Reading a Designed Interface: A Minibinder on a Kinase-Like Protein from Sordariales

Target, a kinase-like protein from Sordariales (possibly one domain of it): MASRAVTLSARLRDALVGLSNLHDKNIYHTDIKPSNIMMDTFKKSDGTIGLRNVQIIDLEEAARGAQHIPADIFSFGIVAIYVWLDRMIFYSDEANKAEDPSDIILRRHVSYFLNGIDDFHGFIEYHRGENDPLVNRFGGRLMSFSTEDKREPWTAWQPVDPQFTDLICRMTYLDPRRRITAREALQHPWFKE
Starting binder, a minibinder of 63 residues: MRELSYAAQFLRLWRANKRRRRGRLTEEEAVQIFREIMIENGGADPDDYTEEEARENYRFWMA

Co-folded model of the target and the binder:
Amino acid sequence: MASRAVTLSARLRDALVGLSNLHDKNIYHTDIKPSNIMMDTFKKSDGTIGLRNVQIIDLEEAARGAQHIPADIFSFGIVAIYVWLDRMIFYSDEANKAEDPSDIILRRHVSYFLNGIDDFHGFIEYHRGENDPLVNRFGGRLMSFSTEDKREPWTAWQPVDPQFTDLICRMTYLDPRRRITAREALQHPWFKE
Amino acid sequence: MRELSYAAQFLRLWRANKRRRRGRLTEEEAVQIFREIMIENGGADPDDYTEEEARENYRFWMA
Repeated sequence: MASRAVTLSARLRDALVGLSNLHDKNIYHTDIKPSNIMMDTFKKSDGTIGLRNVQIIDLEEAARGAQHIPADIFSFGIVAIYVWLDRMIFYSDEANKAEDPSDIILRRHVSYFLNGIDDFHGFIEYHRGENDPLVNRFGGRLMSFSTEDKREPWTAWQPVDPQFTDLICRMTYLDPRRRITAREALQHPWFKE
Repeated sequence: MRELSYAAQFLRLWRANKRRRRGRLTEEEAVQIFREIMIENGGADPDDYTEEEARENYRFWMA
């Protein structure tokens, strides 16, 4: 008899199998939503707008100069956090009331998922180098943190299964070339328990 | 009009880190470069962004 944790991980695995099959056929830009993975969680929440804002903003902010990047894997990672931890990490009352929520969401993105200087270097290279407006917008959000308002990197979140932490890290690298593929993610130890 | 962009400053840090990993720069020298970037570009107050905080953040990025 499966526990809730076993059921959620199996659903995430099945969705990832489906995604890997599409990617093997060079089909990208799939509509990755929590409703395709965890329908019951979203029925209670008005925060579906927040999740769509994350997907839309990530694709537009990250993919404008990089149409072939595997944004699907990043989106899957965000949905996996929502399914596994029941947290809409990009939902914000302030963003919902803001005329332009993208700055609030971008700051959270940098707060959670900037995984060191090599990742940001790769992100700079992937786009257009040091003069790219998107790169500098990310840099400006990074510099908005201070001793009184520190980043909350995903790797420091607790309590979280360390294997799940590692899997999400590999799905959310800023540099798309460092990001784990769907096929590789299926081999991750988190899915083998 | 302005000094180096955020990306140019981070490229300096990345090159400094490469030198450190190859033994051409100490960790303390790399931390100082990181601190200078955060003060110059991040708006950090030199009196509030201590060497200890910079070392903590540097090690977090390098871990």

The structures here are computed, and so is every verdict on whether a mutation helps, harms or leaves binding unchanged; none of it was measured.

1. The first design carries A7R and L11V, both on the binder's helix 1. The starting binder has no reliably modelled position on the target, so what Ala7 and Leu11 touch is unknown. What might a long, charged side chain at 7 and a slightly smaller nonpolar one at 11 do? Predicted affinity stays about level, and the starting binder remains the running best. The new pose is no more trustworthy, so the contacts offer no explanation.

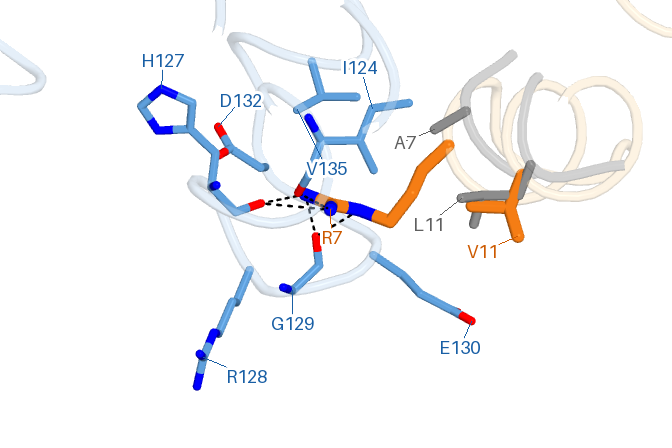
Close-up of A7R and L11V, with the old side chains gray, the new ones orange and target residues including Ile124, Glu130 and Val135 blue. Only one of the repeated predictions is pictured each time, with dashes for its possible hydrogen bonds; the description keeps to bonds found in a majority of the models.

2. Next come A8K on helix 1 and N41M on helix 2, again with no dependable contacts for the old residues. Could a positive charge at 8 find a partner on the target? It does settle against the target's Glu130, yet the design is predicted to bind about as well as before and is not carried forward. Met41 has no lasting contact. Opposite charges probably make Lys8 welcome beside Glu130, but with no visible gain overall.

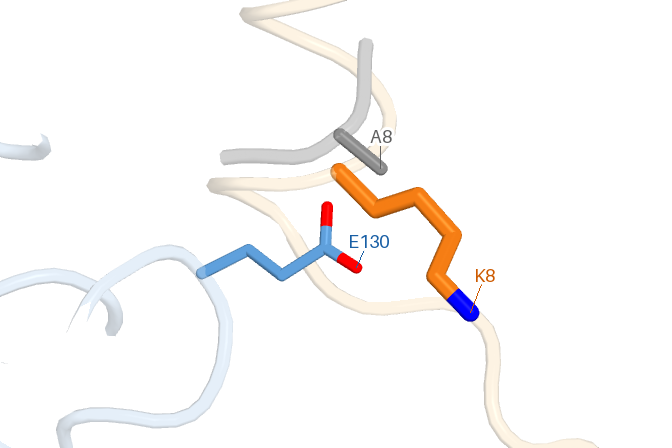
Close-up of A8K beside the target's Glu130.

3. M38Y on helix 2 and G42I in the loop after it both add bulk. Does more side chain mean more binding, when the contacts of Met38 and Gly42 are themselves uncertain? Here the modelled interface neither improves nor deteriorates appreciably, and the running best stands. Without a dependable pose, there is no contact-based reason to give.

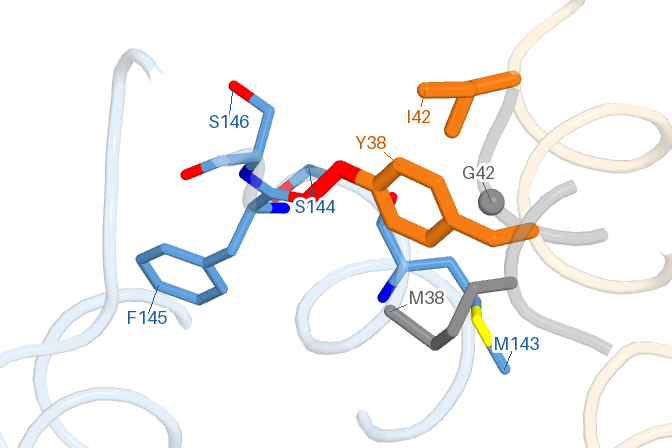
Close-up of M38Y and G42I near the target's Met143, Ser144, Phe145 and Ser146.

4. Two loop positions change together: S5E, just ahead of helix 1, and D48Y. One mutation adds a negative charge and the other swaps one for an aromatic ring. Would either matter, given that the old contacts are unknown? The pair is predicted to weaken binding, so it is dropped. The new pose is also unreliable, and nothing shows which mutation is responsible.

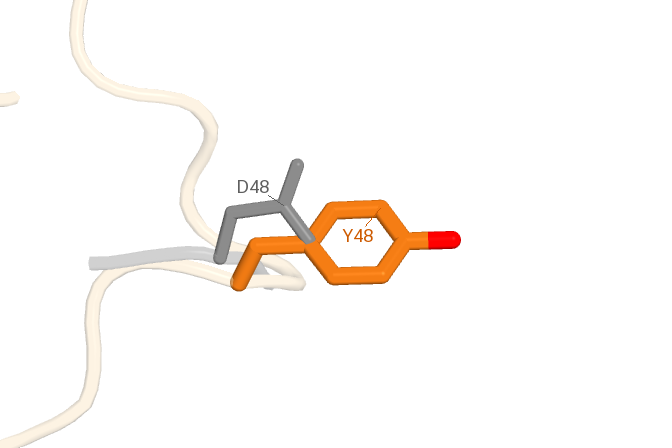
Close-up of D48Y, with the old binder laid onto the new pose and no target residue close enough to draw.

5. Helix 1 changes again, with A7V and Q9I. Both replacements are nonpolar and larger than alanine; what would they find on the target? Predicted affinity rises, and this design becomes the running best. Val7 now lies against the target's Ile124, Glu130, Val135 and Asn136, while Ile9 has no steady contact. A nonpolar side chain likely suits Ile124 and Val135, though the two mutations were not tested apart.

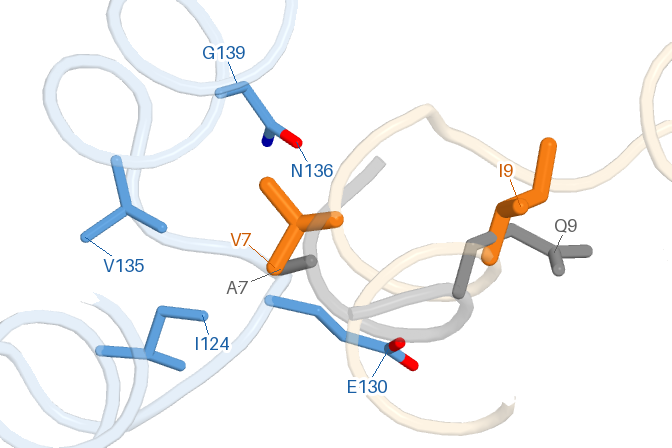
Close-up of A7V and Q9I near the target's Ile124, Glu130, Val135, Asn136 and Gly139.

6. With a clearer pose, Phe10 is seen against the target's Ile117, Phe120, His121 and Ile124, and its helix 1 neighbour Leu11 against Ile124. F10Y adds a hydroxyl; L11V trims a nonpolar side chain. Are these changes gentle enough to be tolerated? Together they are predicted to destabilize the complex severely, and the running best is kept. The dependable pose is lost, so the contacts cannot say which mutation is at fault.

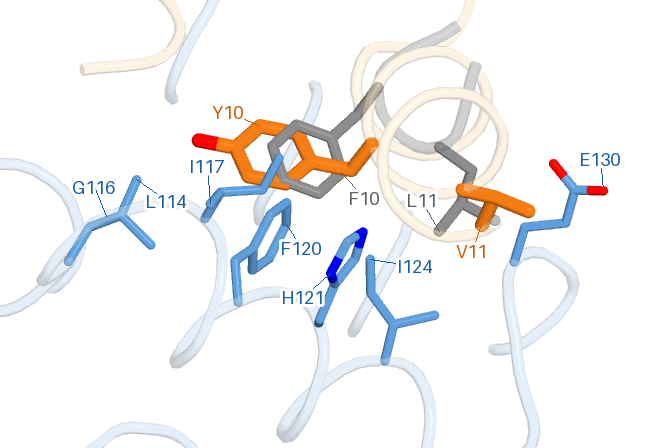
Close-up of F10Y and L11V near the target's Ile117, Phe120, His121 and Ile124.

7. Trp14, on helix 1, packs against the target's Ile117 and His121 and hydrogen-bonds to Asp118. Phe60, on helix 3, covers Phe145, Ser146 and Thr147. What if both become asparagine, through W14N and F60N? The modelled interface deteriorates drastically, and the design is set aside. No reliable contacts remain at either position. Small polar side chains probably cannot replace the nonpolar surface of two large aromatic ones.

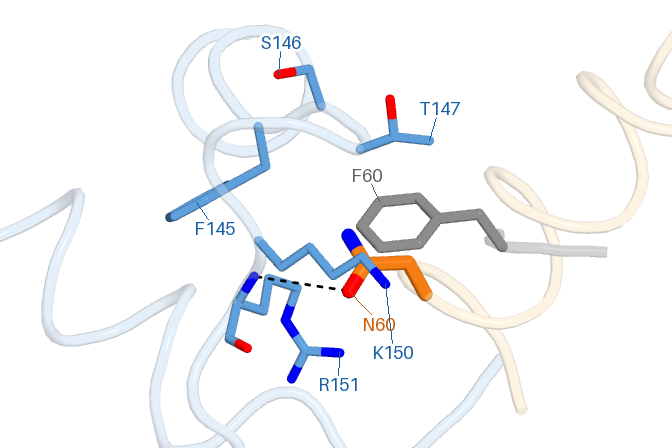
Close-up of F60N near the target's Phe145, Ser146, Thr147, Lys150 and Arg151.

8. Four mutations arrive at once: Y6L, F10L and L11N on helix 1, and E56Q on helix 3. Tyr6 rests on the target's Gly139, Gly140 and Met143; Phe10 and Leu11 have the contacts described above; Glu56 has no steady one. Can leucine stand in for two aromatic residues? Predicted affinity falls, and the running best is unchanged. Lost aromatic rings and a polar Asn11 facing Ile124 are plausible causes, but the bundle hides their shares.

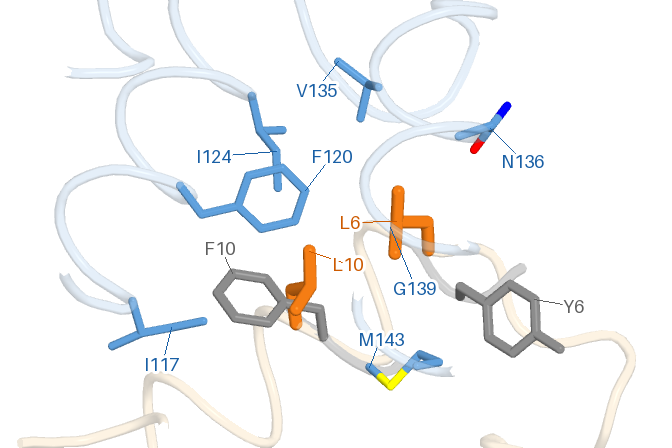
Close-up of Y6L and F10L near the target's Ile117, Phe120, Ile124, Gly139 and Met143.

9. Now L11R, N17L and R21Q change helix 1, and E56K changes helix 3. Leu11 touches the target's Ile124, Asn17 touches Ile117, and Arg21 forms a salt bridge with Asp118; Glu56 is still without a steady contact. What happens when one positive charge goes and two others appear elsewhere? The design is predicted to weaken binding, and it is not kept. Uncharged Gln21 cannot form a salt bridge with Asp118, which may contribute, but the pose is too uncertain to apportion blame.

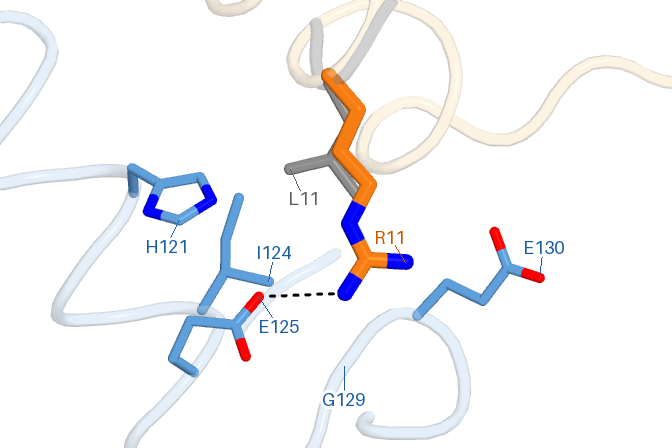
Close-up of L11R near the target's His121, Ile124, Glu125, Gly129 and Glu130.

10. F10Y returns, this time with S5N in the loop, and E56D and F60V on helix 3. Ser5 only grazes the target's Asn136, Phe10 and Phe60 pack as before, and Glu56 makes no steady contact. Does tyrosine fare differently in this company? Predicted affinity rises strongly, giving a new running best. Tyr10 still packs on Ile117, Phe120 and Ile124, adds Leu142, and its side chain hydrogen-bonds to the backbone of Ile117. Val60 keeps all three of Phe60's neighbours, Asp56 meets Thr147, and Asn5 makes slight contact with Glu130 and Asn136. The backbones of Leu4 and Tyr6 also gain hydrogen bonds to Asn136. Tyrosine's mix of ring and hydroxyl may help, but no single mutation can claim the gain.

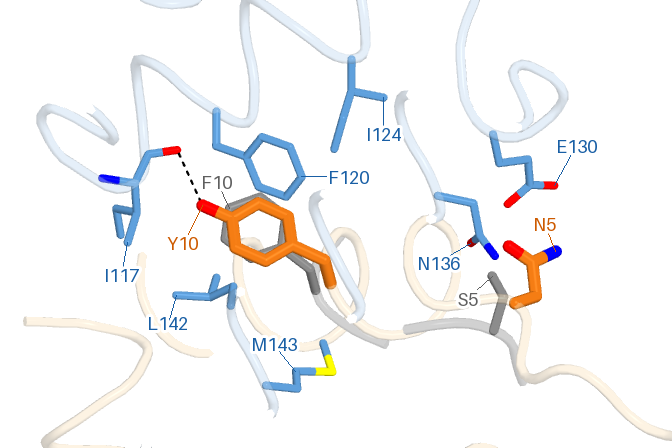
Close-up of S5N and F10Y near the target's Ile117, Phe120, Ile124, Asn136, Leu142 and Met143.

11. Consider V7K, N17W and R21Q on helix 1, with W61V on helix 3. Val7 packs around the target's Ile124 and Val135, and its backbone hydrogen-bonds to Asn136. Asn17 touches Ile117, Arg21 pairs with Asp118, and Trp61 packs on Leu142 and Met143 while its side chain hydrogen-bonds to the backbone of Phe145. Is a new charge at 7 worth the exchange? The design is predicted to destabilize the complex badly, so the running best stays. Lys7 does gain a salt bridge with Asp132 and keeps its backbone bond, and Trp17 reaches Ile117 and Asp118. But Gln21 loses steady contact and Val61 loses the hydrogen bond, losses that probably outweigh the gains.

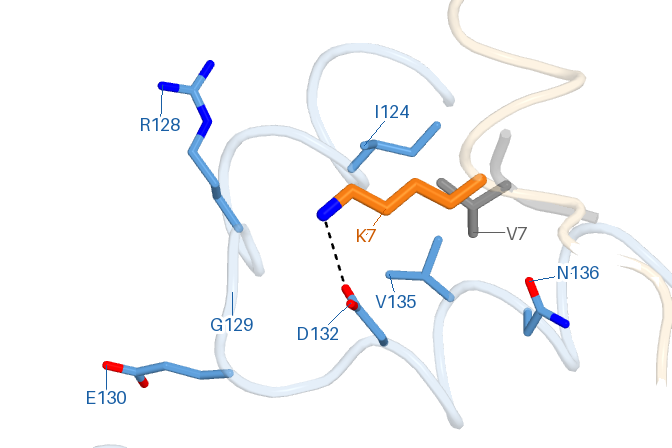
Close-up of V7K near the target's Ile124, Glu130, Asp132, Val135 and Asn136.

12. Y6N and W61L remove an aromatic residue from each of helices 1 and 3. Tyr6 packs on the target's Asn136, Gly139, Gly140 and Met143, with a backbone hydrogen bond to Asn136; Trp61 has the contacts just described. Can smaller side chains hold these places? Predicted affinity falls steeply, and the design is discarded. No dependable contacts survive. Asn6 offers less surface than tyrosine, and leucine's side chain cannot hydrogen-bond, so either could contribute.

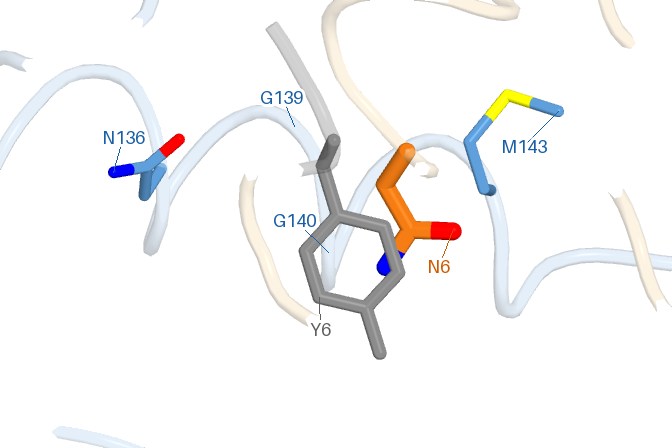
Close-up of Y6N near the target's Asn136, Gly139, Gly140 and Met143.

13. Four helix 1 positions change next: V7N, L11E, W14S and N17K. Val7 and Leu11 meet at the target's Ile124, Trp14 packs on Ile117 and His121 and bonds to Asp118, and Asn17 touches Ile117. How much polarity can this face of the helix absorb? The modelled interface deteriorates sharply, leaving the running best in place. Its pose is no longer reliable. Replacing three nonpolar contacts with polar or charged side chains is the likely problem, though their separate effects are unknown.

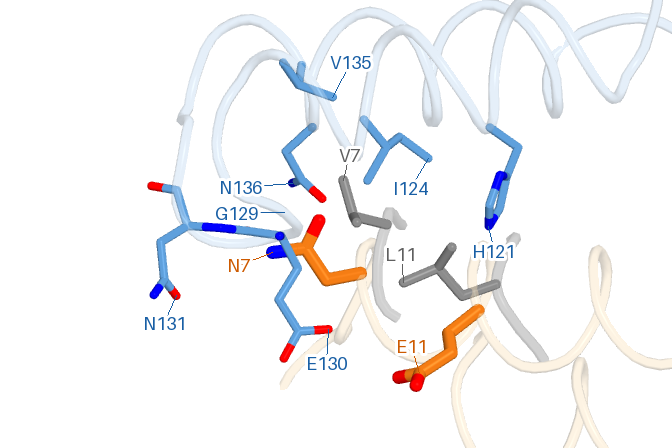
Close-up of V7N and L11E near the target's His121, Ile124, Glu130, Val135 and Asn136, with the variant laid onto the earlier design's pose.

14. On helix 3, E51I alters a residue with no steady target contact, while W61Q replaces the tryptophan that packs on the target's Leu142 and Met143 and bonds to Phe145's backbone. Can a smaller, polar side chain serve at 61? This pair is predicted to strengthen binding, and it becomes the running best. Gln61 packs on Met143, and its side chain hydrogen-bonds to the backbone of Leu142. Tyr10's side chain now bonds to Met143's backbone instead of Ile117's, and Leu13 gains Ile117. Ile51 still touches nothing steadily. Glutamine's ability to hydrogen-bond probably helps it fit, but the mutations were not separated.

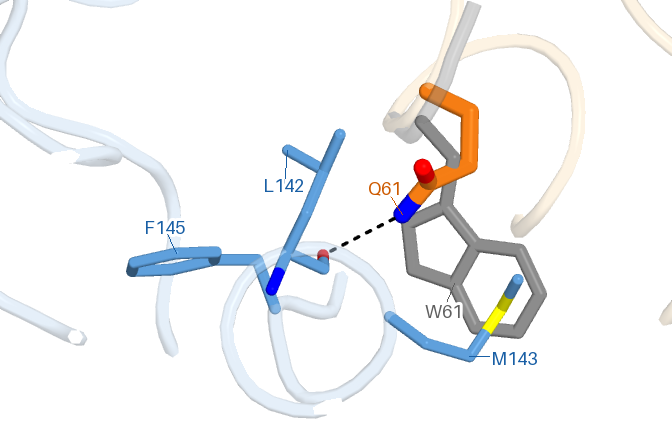
Close-up of W61Q near the target's Leu142, Met143 and Phe145.

15. E3K, in the loop before helix 1, reverses a charge that lightly touches the target's Asn136 and Arg137. Q61H swaps one polar side chain for another at the position just discussed. Would histidine do glutamine's job? Predicted affinity falls dramatically, and neither mutation is retained. His61 still packs on Met143 and hydrogen-bonds to the backbone of Phe145, but Lys3 has no steady contact and Leu13 loses Ile117. Lysine's positive charge is probably unwelcome near Arg137, yet these contacts do not fully explain so large a drop.

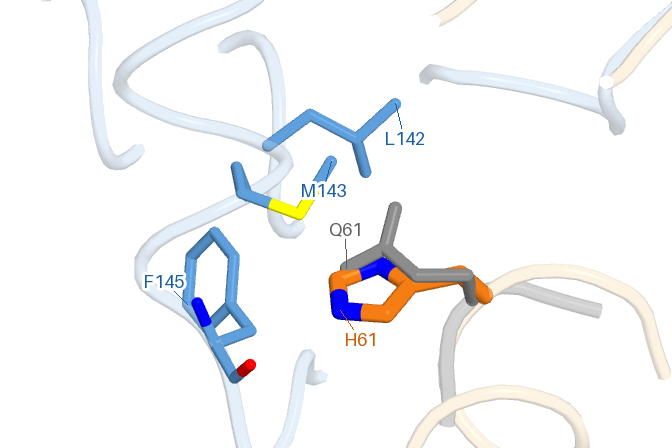
Close-up of Q61H near the target's Leu142, Met143 and Phe145.

16. L4P changes the loop before helix 1, where Leu4's backbone hydrogen-bonds to the target's Asn136. Q32R changes helix 2 at a place with no steady target contact. Does proline disturb that backbone bond? The design is predicted to bind about equally well, so the running best is not replaced. Pro4 keeps the hydrogen bond and Arg32 remains without steady contact, which fits the lack of change.

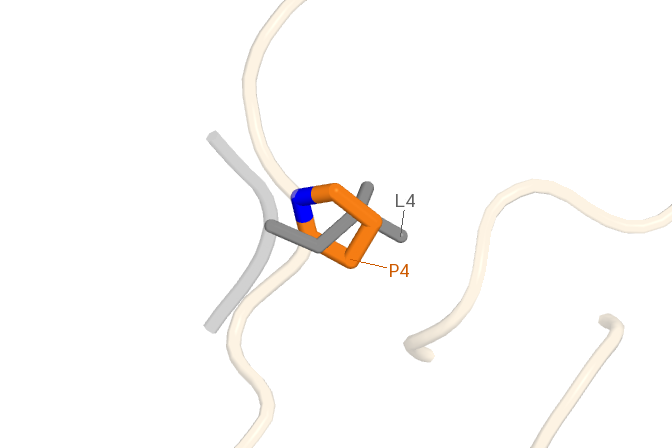
Close-up of L4P, with no target residue close enough to draw.

The overall best is therefore the design that introduced E51I and W61Q, on top of the mutations already carried forward. It is predicted to bind far better than the starting binder, and its interface is modelled with confidence.

Best binder: MRELNYVAIYLRLWRANKRRRRGRLTEEEAVQIFREIMIENGGADPDDYTIEEARDNYRVQMA

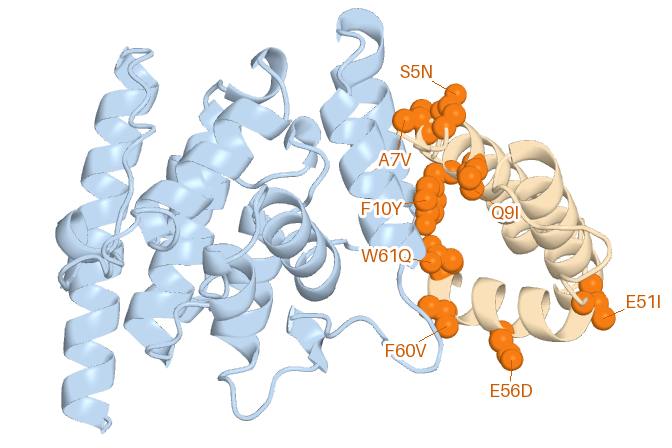
The whole final complex, with the target pale blue, the binder pale orange and the side chains that differ from the start shown as orange spheres.

What does this target want from a binder? The predictions favor a helix 1 that is mostly nonpolar and aromatic where it meets the target. Position 7 seems to want a modest nonpolar side chain such as valine, near Ile124 and Val135; position 11 suits leucine, and the designs placing polar or charged residues there all fall. Tyrosine at 6 and 10 and tryptophan at 14 supply broad contact, with tyrosine at 10 and tryptophan at 14 adding side-chain hydrogen bonds. Arg21 offers a positive charge to Asp118, and both designs that lose it do worse. On helix 3, position 60 accepts phenylalanine or valine beside Phe145, Ser146 and Thr147, while position 61 favors glutamine, with valine, leucine and histidine all appearing in designs that fall. Near Asn136, backbone hydrogen bonds from positions 4, 6 and 7 are worth preserving. The predictions advise against small polar replacements for the large aromatic residues, and against trading away Arg21's charge. Most of these lessons come from mutations made together, so each is a lead to test singly rather than a settled rule.